A tryptophan on a strand of the target, a heme-binding protein from Bacteroidota, marks a site that also takes in neighboring loops and a helix bearing both hydrophobic and charged side chains. The binder is an antibody Fv.

Target sequence: MPKTTFKITYNEAKMLMNEAVKSANHHNVPGAIAIVDEGGHLLLLESLDNTMSSASKIAIGKAATAAAFKRPTMDIEKVVLEGRTPMLVLDSVTVESYVPLKGGYPIWYEGKLVGAIAVAGTMDAEMDEVVVLEALKNKTW

Starting design: VH: QVQLVQSGAEVKKPGASVKVSCKAFGYFEGHYYMHWVRQAPGQGLEWVGWIDYYDGVTRYAQKFQGRVTMTRDTSISTAYMELSRLRSDDTAVYYCARSTFDYAGGLESWGQGTMVTVSS VL: DIQMTQSPSSVSASVGDRVTIACQASQYIGLDLNWYQQRPGKAPQLLIYKAKLLDSGVPSRFSGSGSGTDFTLTINSLQPEDFATYYCQQVNSLPYTFGGGTKLEIK

Structure prediction before any mutation:
Amino acid sequence: MPKTTFKITYNEAKMLMNEAVKSANHHNVPGAIAIVDEGGHLLLLESLDNTMSSASKIAIGKAATAAAFKRPTMDIEKVVLEGRTPMLVLDSVTVESYVPLKGGYPIWYEGKLVGAIAVAGTMDAEMDEVVVLEALKNKTW
Amino acid sequence: QVQLVQSGAEVKKPGASVKVSCKAFGYFEGHYYMHWVRQAPGQGLEWVGWIDYYDGVTRYAQKFQGRVTMTRDTSISTAYMELSRLRSDDTAVYYCARSTFDYAGGLESWGQGTMVTVSS
Amino acid sequence: DIQMTQSPSSVSASVGDRVTIACQASQYIGLDLNWYQQRPGKAPQLLIYKAKLLDSGVPSRFSGSGSGTDFTLTINSLQPEDFATYYCQQVNSLPYTFGGGTKLEIK
Repeated sequence: MPKTTFKITYNEAKMLMNEAVKSANHHNVPGAIAIVDEGGHLLLLESLDNTMSSASKIAIGKAATAAAFKRPTMDIEKVVLEGRTPMLVLDSVTVESYVPLKGGYPIWYEGKLVGAIAVAGTMDAEMDEVVVLEALKNKTW
Repeated sequence: QVQLVQSGAEVKKPGASVKVSCKAFGYFEGHYYMHWVRQAPGQGLEWVGWIDYYDGVTRYAQKFQGRVTMTRDTSISTAYMELSRLRSDDTAVYYCARSTFDYAGGLESWGQGTMVTVSS
Repeated sequence: DIQMTQSPSSVSASVGDRVTIACQASQYIGLDLNWYQQRPGKAPQLLIYKAKLLDSGVPSRFSGSGSGTDFTLTINSLQPEDFATYYCQQVNSLPYTFGGGTKLEIK
């Protein structure tokens, strides 16, 4: 029997994007913010002023990776740094834009994956993480 | 939030083993880690180890390496910690606690604790 | 292993006071620090993650600050329910060590 699941709508994605932009502006974190659906397909992208030229594609890739693995990209990055280096070659069999760098997080609704959100910004990936986590904390749905 | 319910208190003699269970209630299809943390009477918190619930990989604090085994049974949403060759200084409350990425590795949910008493 | 040093080990304060608890890591941990509250006879509860983000339902009188090696938990305008033991924990590198705890007592 097929299972019922949730589908993120544009409205929910836009509400979350607005929280992420608010957080990025508050912390002076230039960057790109991407939200994808549960299949890793792009729903929204906002490229803030003064961002790196590569940030948009990196943000999309981080979000798609988080959705595909149902885990934060920081967790994948840590696993690689701890010696599980075969994780670096999964792009050939998983997602086309595999980016195992911190800054990407799954979005959950009632325990089910509905999408992912990611920030790619400056060289300070810790602030990318704060922006995403603050947005998720302030999610109203 | 997930609720974590642990097995009951245990009284053991030195040299014995104890196996504590931690059952999770609530649906979550994401990736998470189950941690075990202990607290001796009147003392602070001590991290014992964790199990990656997805693939079963474990990591233990060096102090417990060789005496602790963490497992999980995904069919009944239950994690286990087994501690062998018990000593009197293993007397403590043992907590299971879960972390997910939404809390950046923070232990967001805790079991009620299982008192393990080791006495001759 | 990363050593986590909390200070003070205990503090006495009155309702309405501002209390500051320090936590120091033996090496750089970025923002990979969590704070927990443990009331007597209860399991610990997450207060703060990523050094500064309050867990859901945590009152705004709590705040976390710091980065790198030096971190602070601040409680503004203490309430009766805040008298508990507080622990920091680093989650940067295995093993994920805790600080020794700070017992906050009513004066």

All structures are modelled, and each gain, loss or tie in binding is computed rather than measured. Numbering runs sequentially along each chain, not by an antibody scheme. Binder residues are labelled heavy or light, and unlabelled residues belong to the target. Each mutant is made from and compared with the working design, the best so far.

The first mutant combines heavy E29D in CDR-H1 with light S56R in CDR-L2. Heavy E29 forms a salt bridge with target K70, lies against W108 and K112, and hydrogen-bonds to the G111 and L113 backbones, while light S56 has no lasting contact. Predicted binding improves, and both mutations are kept. The shorter aspartate trades those contacts for a hydrogen bond to the E110 backbone. Light R56 rests against K137 and bonds to its backbone, and the light L54 backbone also bonds to K137. This new attachment may outweigh the losses in CDR-H1.

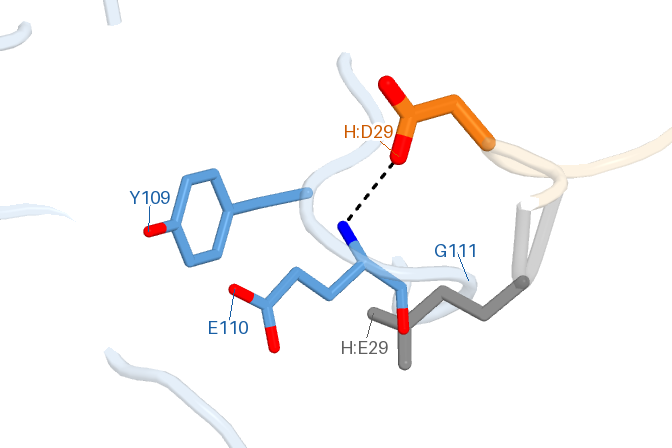
Heavy E29D near target Y109, E110 and G111, with the old binder laid onto the new pose, the old side chain gray, the new one orange and target residues blue. Dashes in these pictures mark polar contacts in a single prediction; the text follows the consensus of the predictions, so the two can differ.

Heavy G30D and light Y49R replace a glycine that grazes W108 and G111 and a framework tyrosine that grazes L133 and K137. This form is predicted to grip the target far less tightly and is dropped. It cannot be placed reliably, so contacts offer no explanation, although losing glycine could strain the loop.

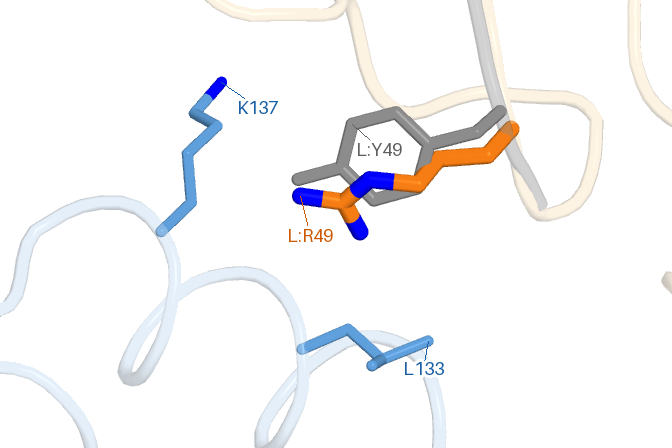
Light Y49R with target L133 and K137.

Heavy H31Y is paired with heavy D102L in CDR-H3. The histidine lightly touches R71 and W108, and the aspartate P106, L133 and L136. The complex is expected to form less readily, and the working design stands. Heavy L102 settles against L136, but heavy Y31 remains marginal. Packing is lost between heavy A104 and target L133 and between light R56 and target K137, which may cost more than the leucine adds.

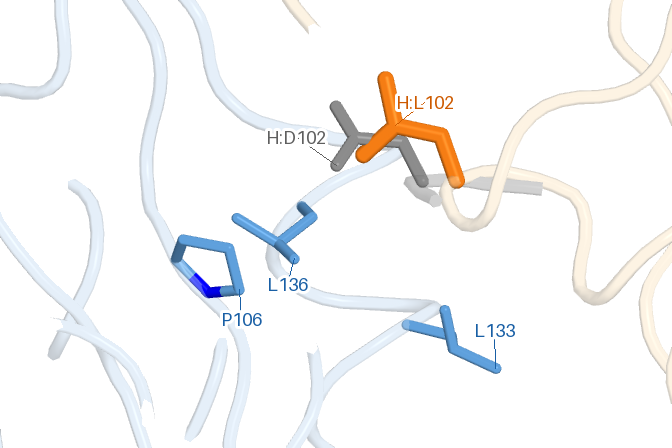
Heavy D102L with target P106, L133 and L136.

Heavy F101D comes with light D32W, light K52F and light L54Y. Heavy F101 lies against R71, P72 and Y105, light D32 sits near the like-charged E126, light K52 skims M127 and V130, and light L54 bonds to K137. The mutant is predicted to bind much less strongly and is discarded. Light W32 reaches M74, and light F52 meets H27 and V130. However, heavy D101 brings negative charge close to D75, light Y54 loses the K137 bond, and light K50 loses its salt bridge to E129. These polar penalties plausibly outweigh the added aromatic contact.

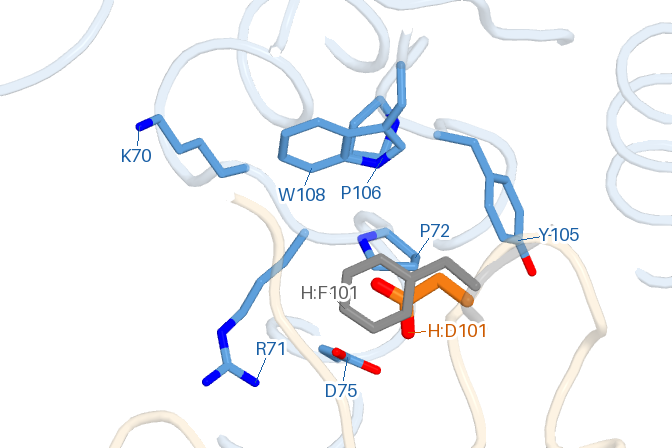
Heavy F101D with target R71, P72, D75 and Y105.

Heavy F28A, heavy A104Y, light L31Y and light D32Y alter residues that, respectively, brush E110 and G111, rest on L133, rest on E126 and lie near that same glutamate. The set is computed to be strongly destabilizing for binding and is not kept. No dependable pose emerges. Three new tyrosines might crowd the interface, but no contacts are available to confirm this.

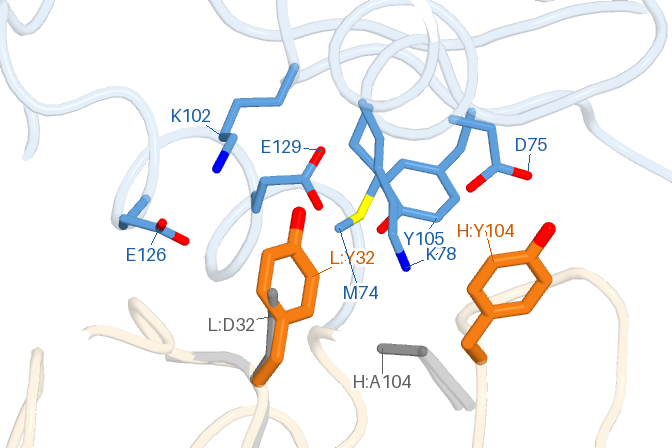
Heavy A104Y and light D32Y, laid onto the earlier design's pose, with target M74, Y105, E126 and E129.

Heavy D55Q, light L53M and light N92Y replace an aspartate at the fringe of R71, a leucine seated on helix residues V130, L133 and E134, and an asparagine whose backbone bonds to K78. Predicted binding deteriorates sharply, leaving the working design unchanged. Light M53 gains K137 but gives up V130, light Y92 loses the K78 bond, and light R56 lets go of K137. A looser hold on the helix is one likely contributor.

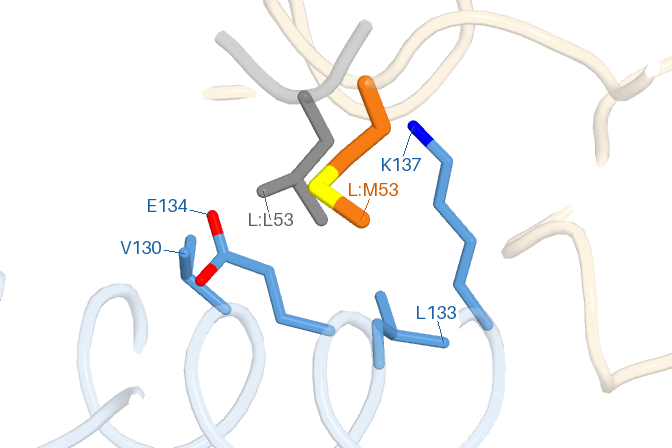
Light L53M with target V130, L133, E134 and K137.

Heavy H31W and heavy D102W enlarge residues in faint contact near W108 and L136, while light K50H removes a lysine that lies against L133 and forms a salt bridge with E129. The modelled grip is far weaker, and the mutant is set aside. Its placement is uncertain, so any reason is tentative: histidine, shorter and mostly neutral, would be a poor partner for E129, and the tryptophans may not fit.

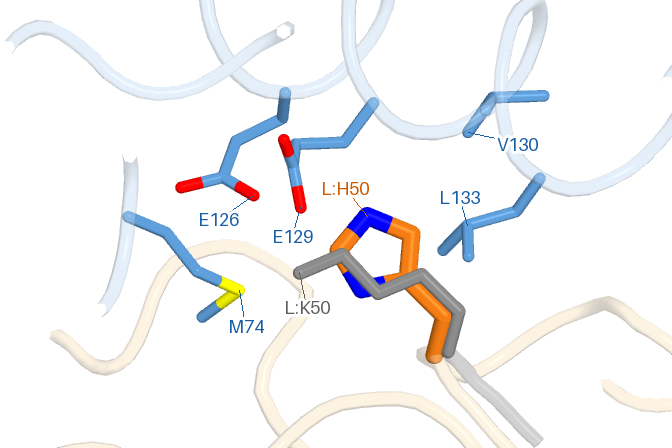
Light K50H with target E126, E129, V130 and L133.

Heavy D55N, light N92M and light Y96I change residues that, in turn, graze R71, bond through the backbone to K78 and make no steady contact. The complex is predicted to form much less readily, so none is retained. Light M92 preserves the K78 bond, and the other two do not engage the target. Heavy A104 and light R56 lose packing on the helix, hinting at an indirect effect, but the contacts do not explain so large a drop.

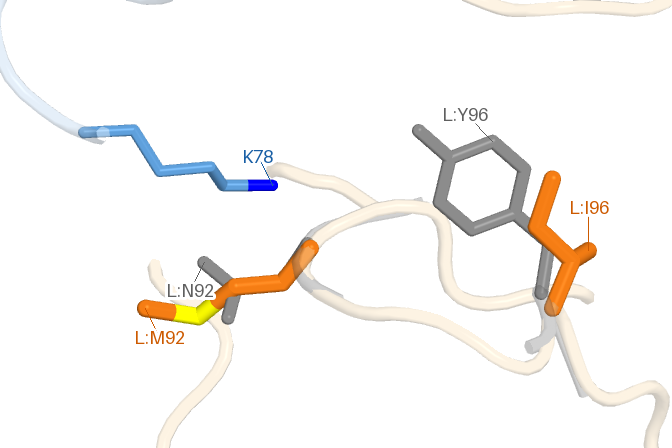
Light N92M and light Y96I with target K78.

Heavy H31R, heavy D102Y and light K52M all alter residues that make only glancing contact: the histidine with R71 and W108, the aspartate with P106, L133 and L136, and the lysine with M127 and V130. The mutant is expected to bind more strongly and becomes the working design. Heavy Y102 lies against L136 and hydrogen-bonds to the W108 backbone, while light M52 covers M127 and V130. Replacing charges beside these hydrophobic patches probably helps enough to offset placing heavy R31 near the positive R71, though no mutation is tested alone.

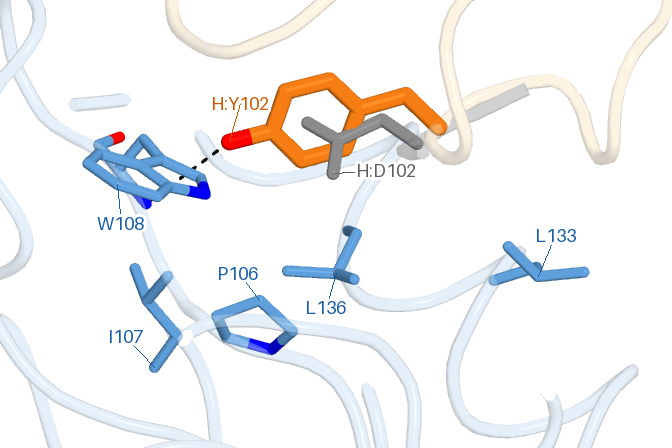
Heavy D102Y with target P106, W108, L133 and L136.

Light L31E, light M52L, light L53I and light R56Y run along the target helix. In order, the old residues contact E126; M127 and V130; V130, L133 and E134; and the K137 backbone. The combination is predicted to destabilize binding greatly and is rejected. Light E31 sets acid against acid at E126, light L52 loses M127, and light Y56 loses the hydrogen bond. Light I53 keeps the leucine's contacts, making it the least likely cause.

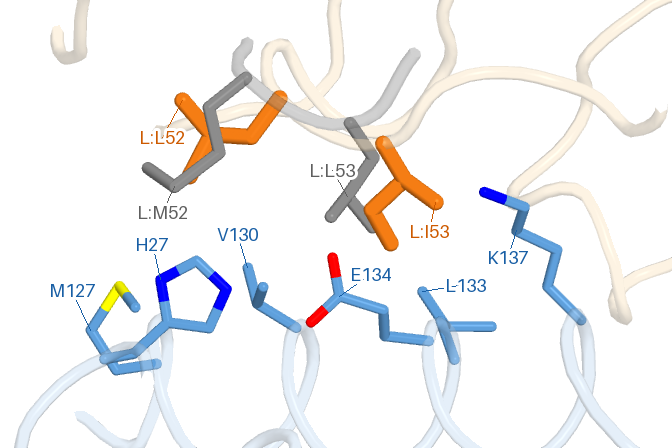
Light L53I and light M52L with target M127, V130, L133 and E134.

Heavy Y27T, heavy Y102S and light S93D replace a tyrosine bonded to the E110 and G111 backbones, the tyrosine spanning W108 and L136, and a serine that skims K78. Predicted binding holds about steady, and the working design stays. Both tyrosines' hydrogen bonds vanish, but light D93 forms a salt bridge with K78, albeit near the acidic E82, and heavy Y33 regains a bond to R71. Gains and losses appear to cancel.

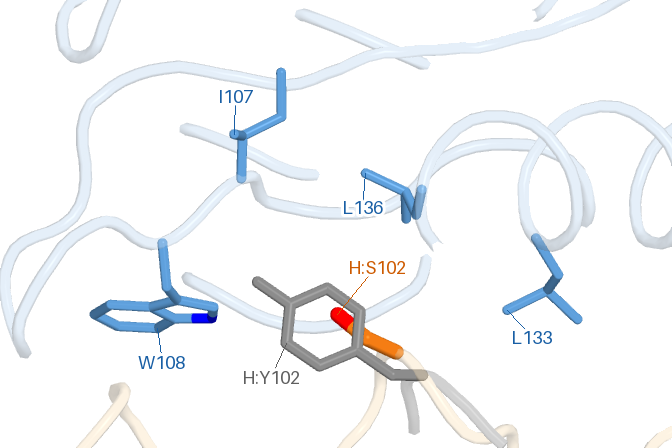
Heavy Y102S with target W108, L133 and L136.

Heavy F101P, heavy Y103H and heavy A104G in CDR-H3 accompany light L53I. Heavy F101 lies across P72, Y105, P106 and W108, heavy Y103 has no stable contact, heavy A104 grazes L133, and light L53 sits on V130, L133 and E134. This form is predicted to grip more tightly, and all four mutations are carried forward. Heavy P101 keeps only P72, while heavy Y102 now nestles among Y105, P106, W108 and L136, bonding to W108 and the P106 backbone. Light I53 adds K137. Proline and glycine may reshape the loop so that the tyrosine takes over the surface vacated by phenylalanine.

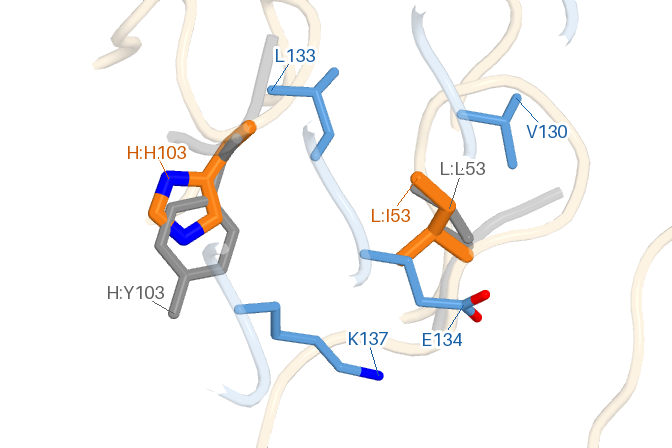
Light L53I and heavy Y103H with target V130, L133, E134 and K137.

Heavy D29K, heavy Y102G and light L54M replace an aspartate resting on G111, the tyrosine lodged beside W108, and a leucine bonded to K137. The complex is expected to form less readily, and the mutations are not adopted. Light M54 retains the bond, which uses its backbone, but heavy K29 only brushes G111 and heavy G102 only brushes L133. Losing the tyrosine's packing and hydrogen bonds is the likeliest cost.

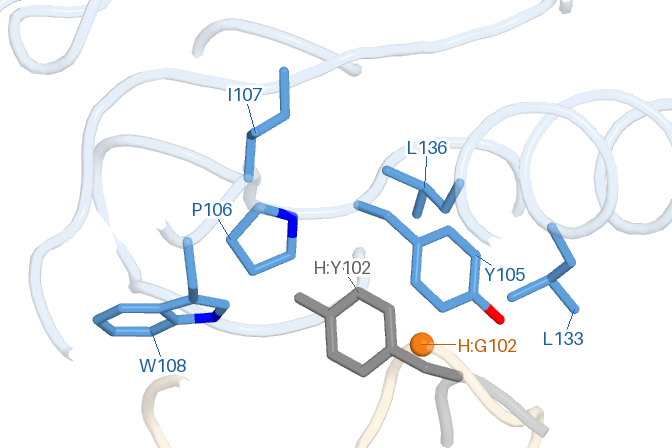
Heavy Y102G with target Y105, P106, W108 and L136.

Light G30V, light L31Y, light Y49Q and light I53V are made together. The glycine grazes E126, the leucine leans on it, the tyrosine skims L133 and K137, and the isoleucine spans V130, L133, E134 and K137. The mutant is predicted to bind far less strongly and is dropped. The binder shifts: light V30 and light Y31 press on E126, light V53 retains only E134, and heavy Y102 loses its bond to P106. More bulk at one end of the helix and less further along may tilt the Fv.

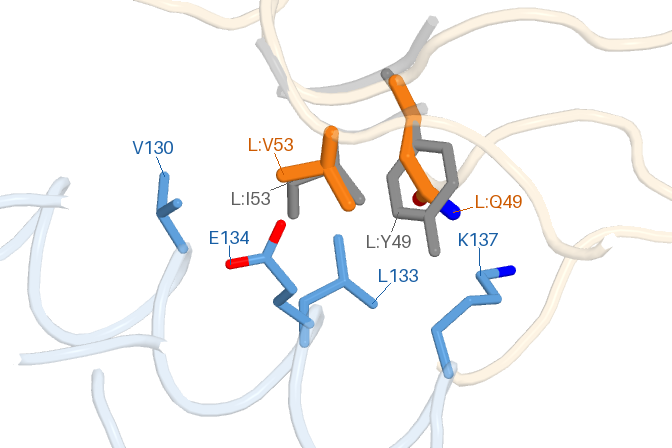
Light I53V and light Y49Q with target V130, L133, E134 and K137.

Heavy R31E and heavy Y102T are combined with light L54V and light S93G. The arginine sits near R71, the tyrosine engages the W108 strand and L136, the leucine bonds to K137, and the serine has no persistent contact. The computed effect on binding is destabilizing, so the working design remains. Heavy E31 gains a salt bridge with R71, though close to D75, and light V54 keeps the backbone bond. Heavy T102 scarcely reaches L133 and L136, suggesting that the new charge pair cannot make up for the missing ring.

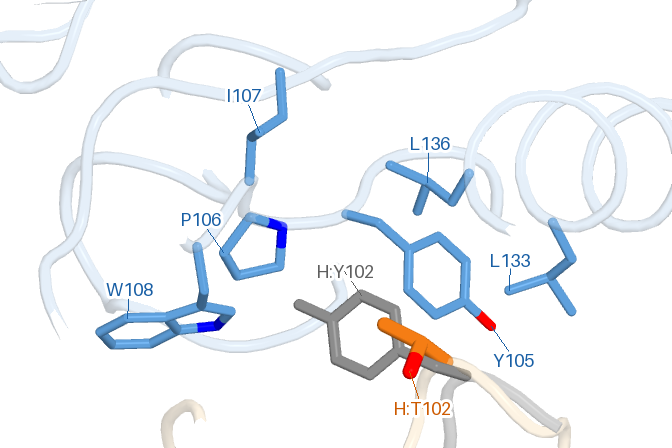
Heavy Y102T with target Y105, P106, W108 and L136.

Heavy D29N and light I53Q put amides in place of the aspartate on G111 and the isoleucine on V130, L133, E134 and K137. Predicted binding deteriorates greatly, and neither is kept. The model yields no trustworthy pose. Polar glutamine may suit V130 and L133 poorly, but its effect cannot be separated from the asparagine's.

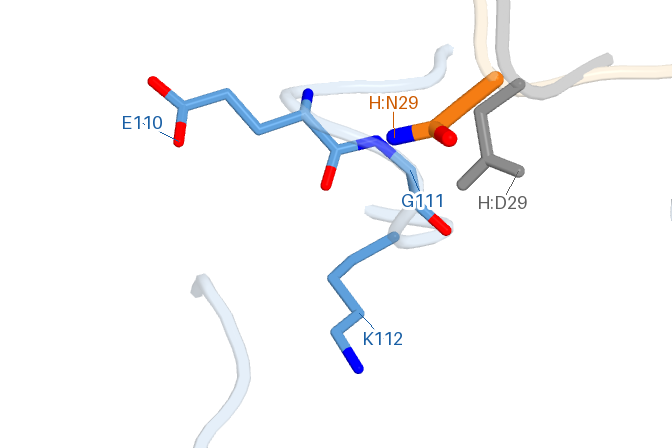
Heavy D29N, laid onto the earlier design's pose, with target E110, G111 and K112.

The best design overall is the twelfth mutant, which has a confidently modelled interface and is predicted to bind far better than the start. Its heavy chain carries E29D, H31R, F101P, D102Y, Y103H and A104G, and its light chain carries K52M, L53I and S56R.

Final design: VH: QVQLVQSGAEVKKPGASVKVSCKAFGYFDGRYYMHWVRQAPGQGLEWVGWIDYYDGVTRYAQKFQGRVTMTRDTSISTAYMELSRLRSDDTAVYYCARSTPYHGGGLESWGQGTMVTVSS VL: DIQMTQSPSSVSASVGDRVTIACQASQYIGLDLNWYQQRPGKAPQLLIYKAMILDRGVPSRFSGSGSGTDFTLTINSLQPEDFATYYCQQVNSLPYTFGGGTKLEIK

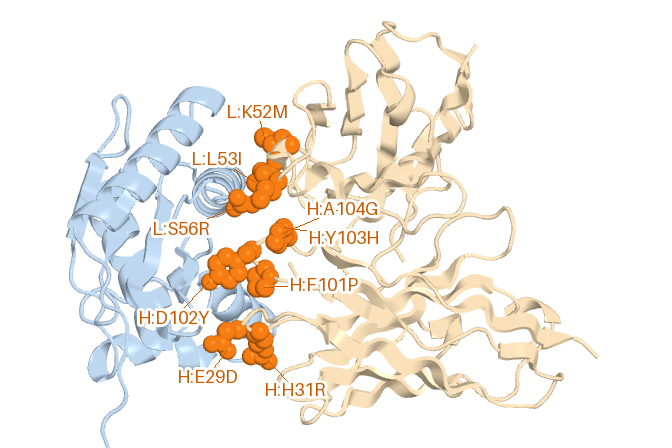
The whole final complex, with the target pale blue, the binder pale orange and side chains that differ from the start as orange spheres.

The predictions favor a binder that holds both the W108 strand and the adjacent helix, although every preference is inferred from mutations made in groups. At the strand, they favor tyrosine at heavy 102, offering a ring for packing and a hydroxyl for hydrogen bonding. Its value seems to depend on the loop: a mutant lacking it breaks even alongside heavy F101, whereas those lacking it alongside heavy P101 and heavy G104 lose ground. Along the helix, they favor methionine at light 52 over M127 and V130, isoleucine or leucine at light 53 over V130 and L133, lysine at light 50 to pair with E126 or E129, and hydrogen bonds to K137 from light R56 and the light 54 backbone. They disfavor combinations that put an acid at heavy 101 near D75 or at light 31 near E126, make light 53 smaller or polar, replace framework light Y49, or add several bulky aromatics at once.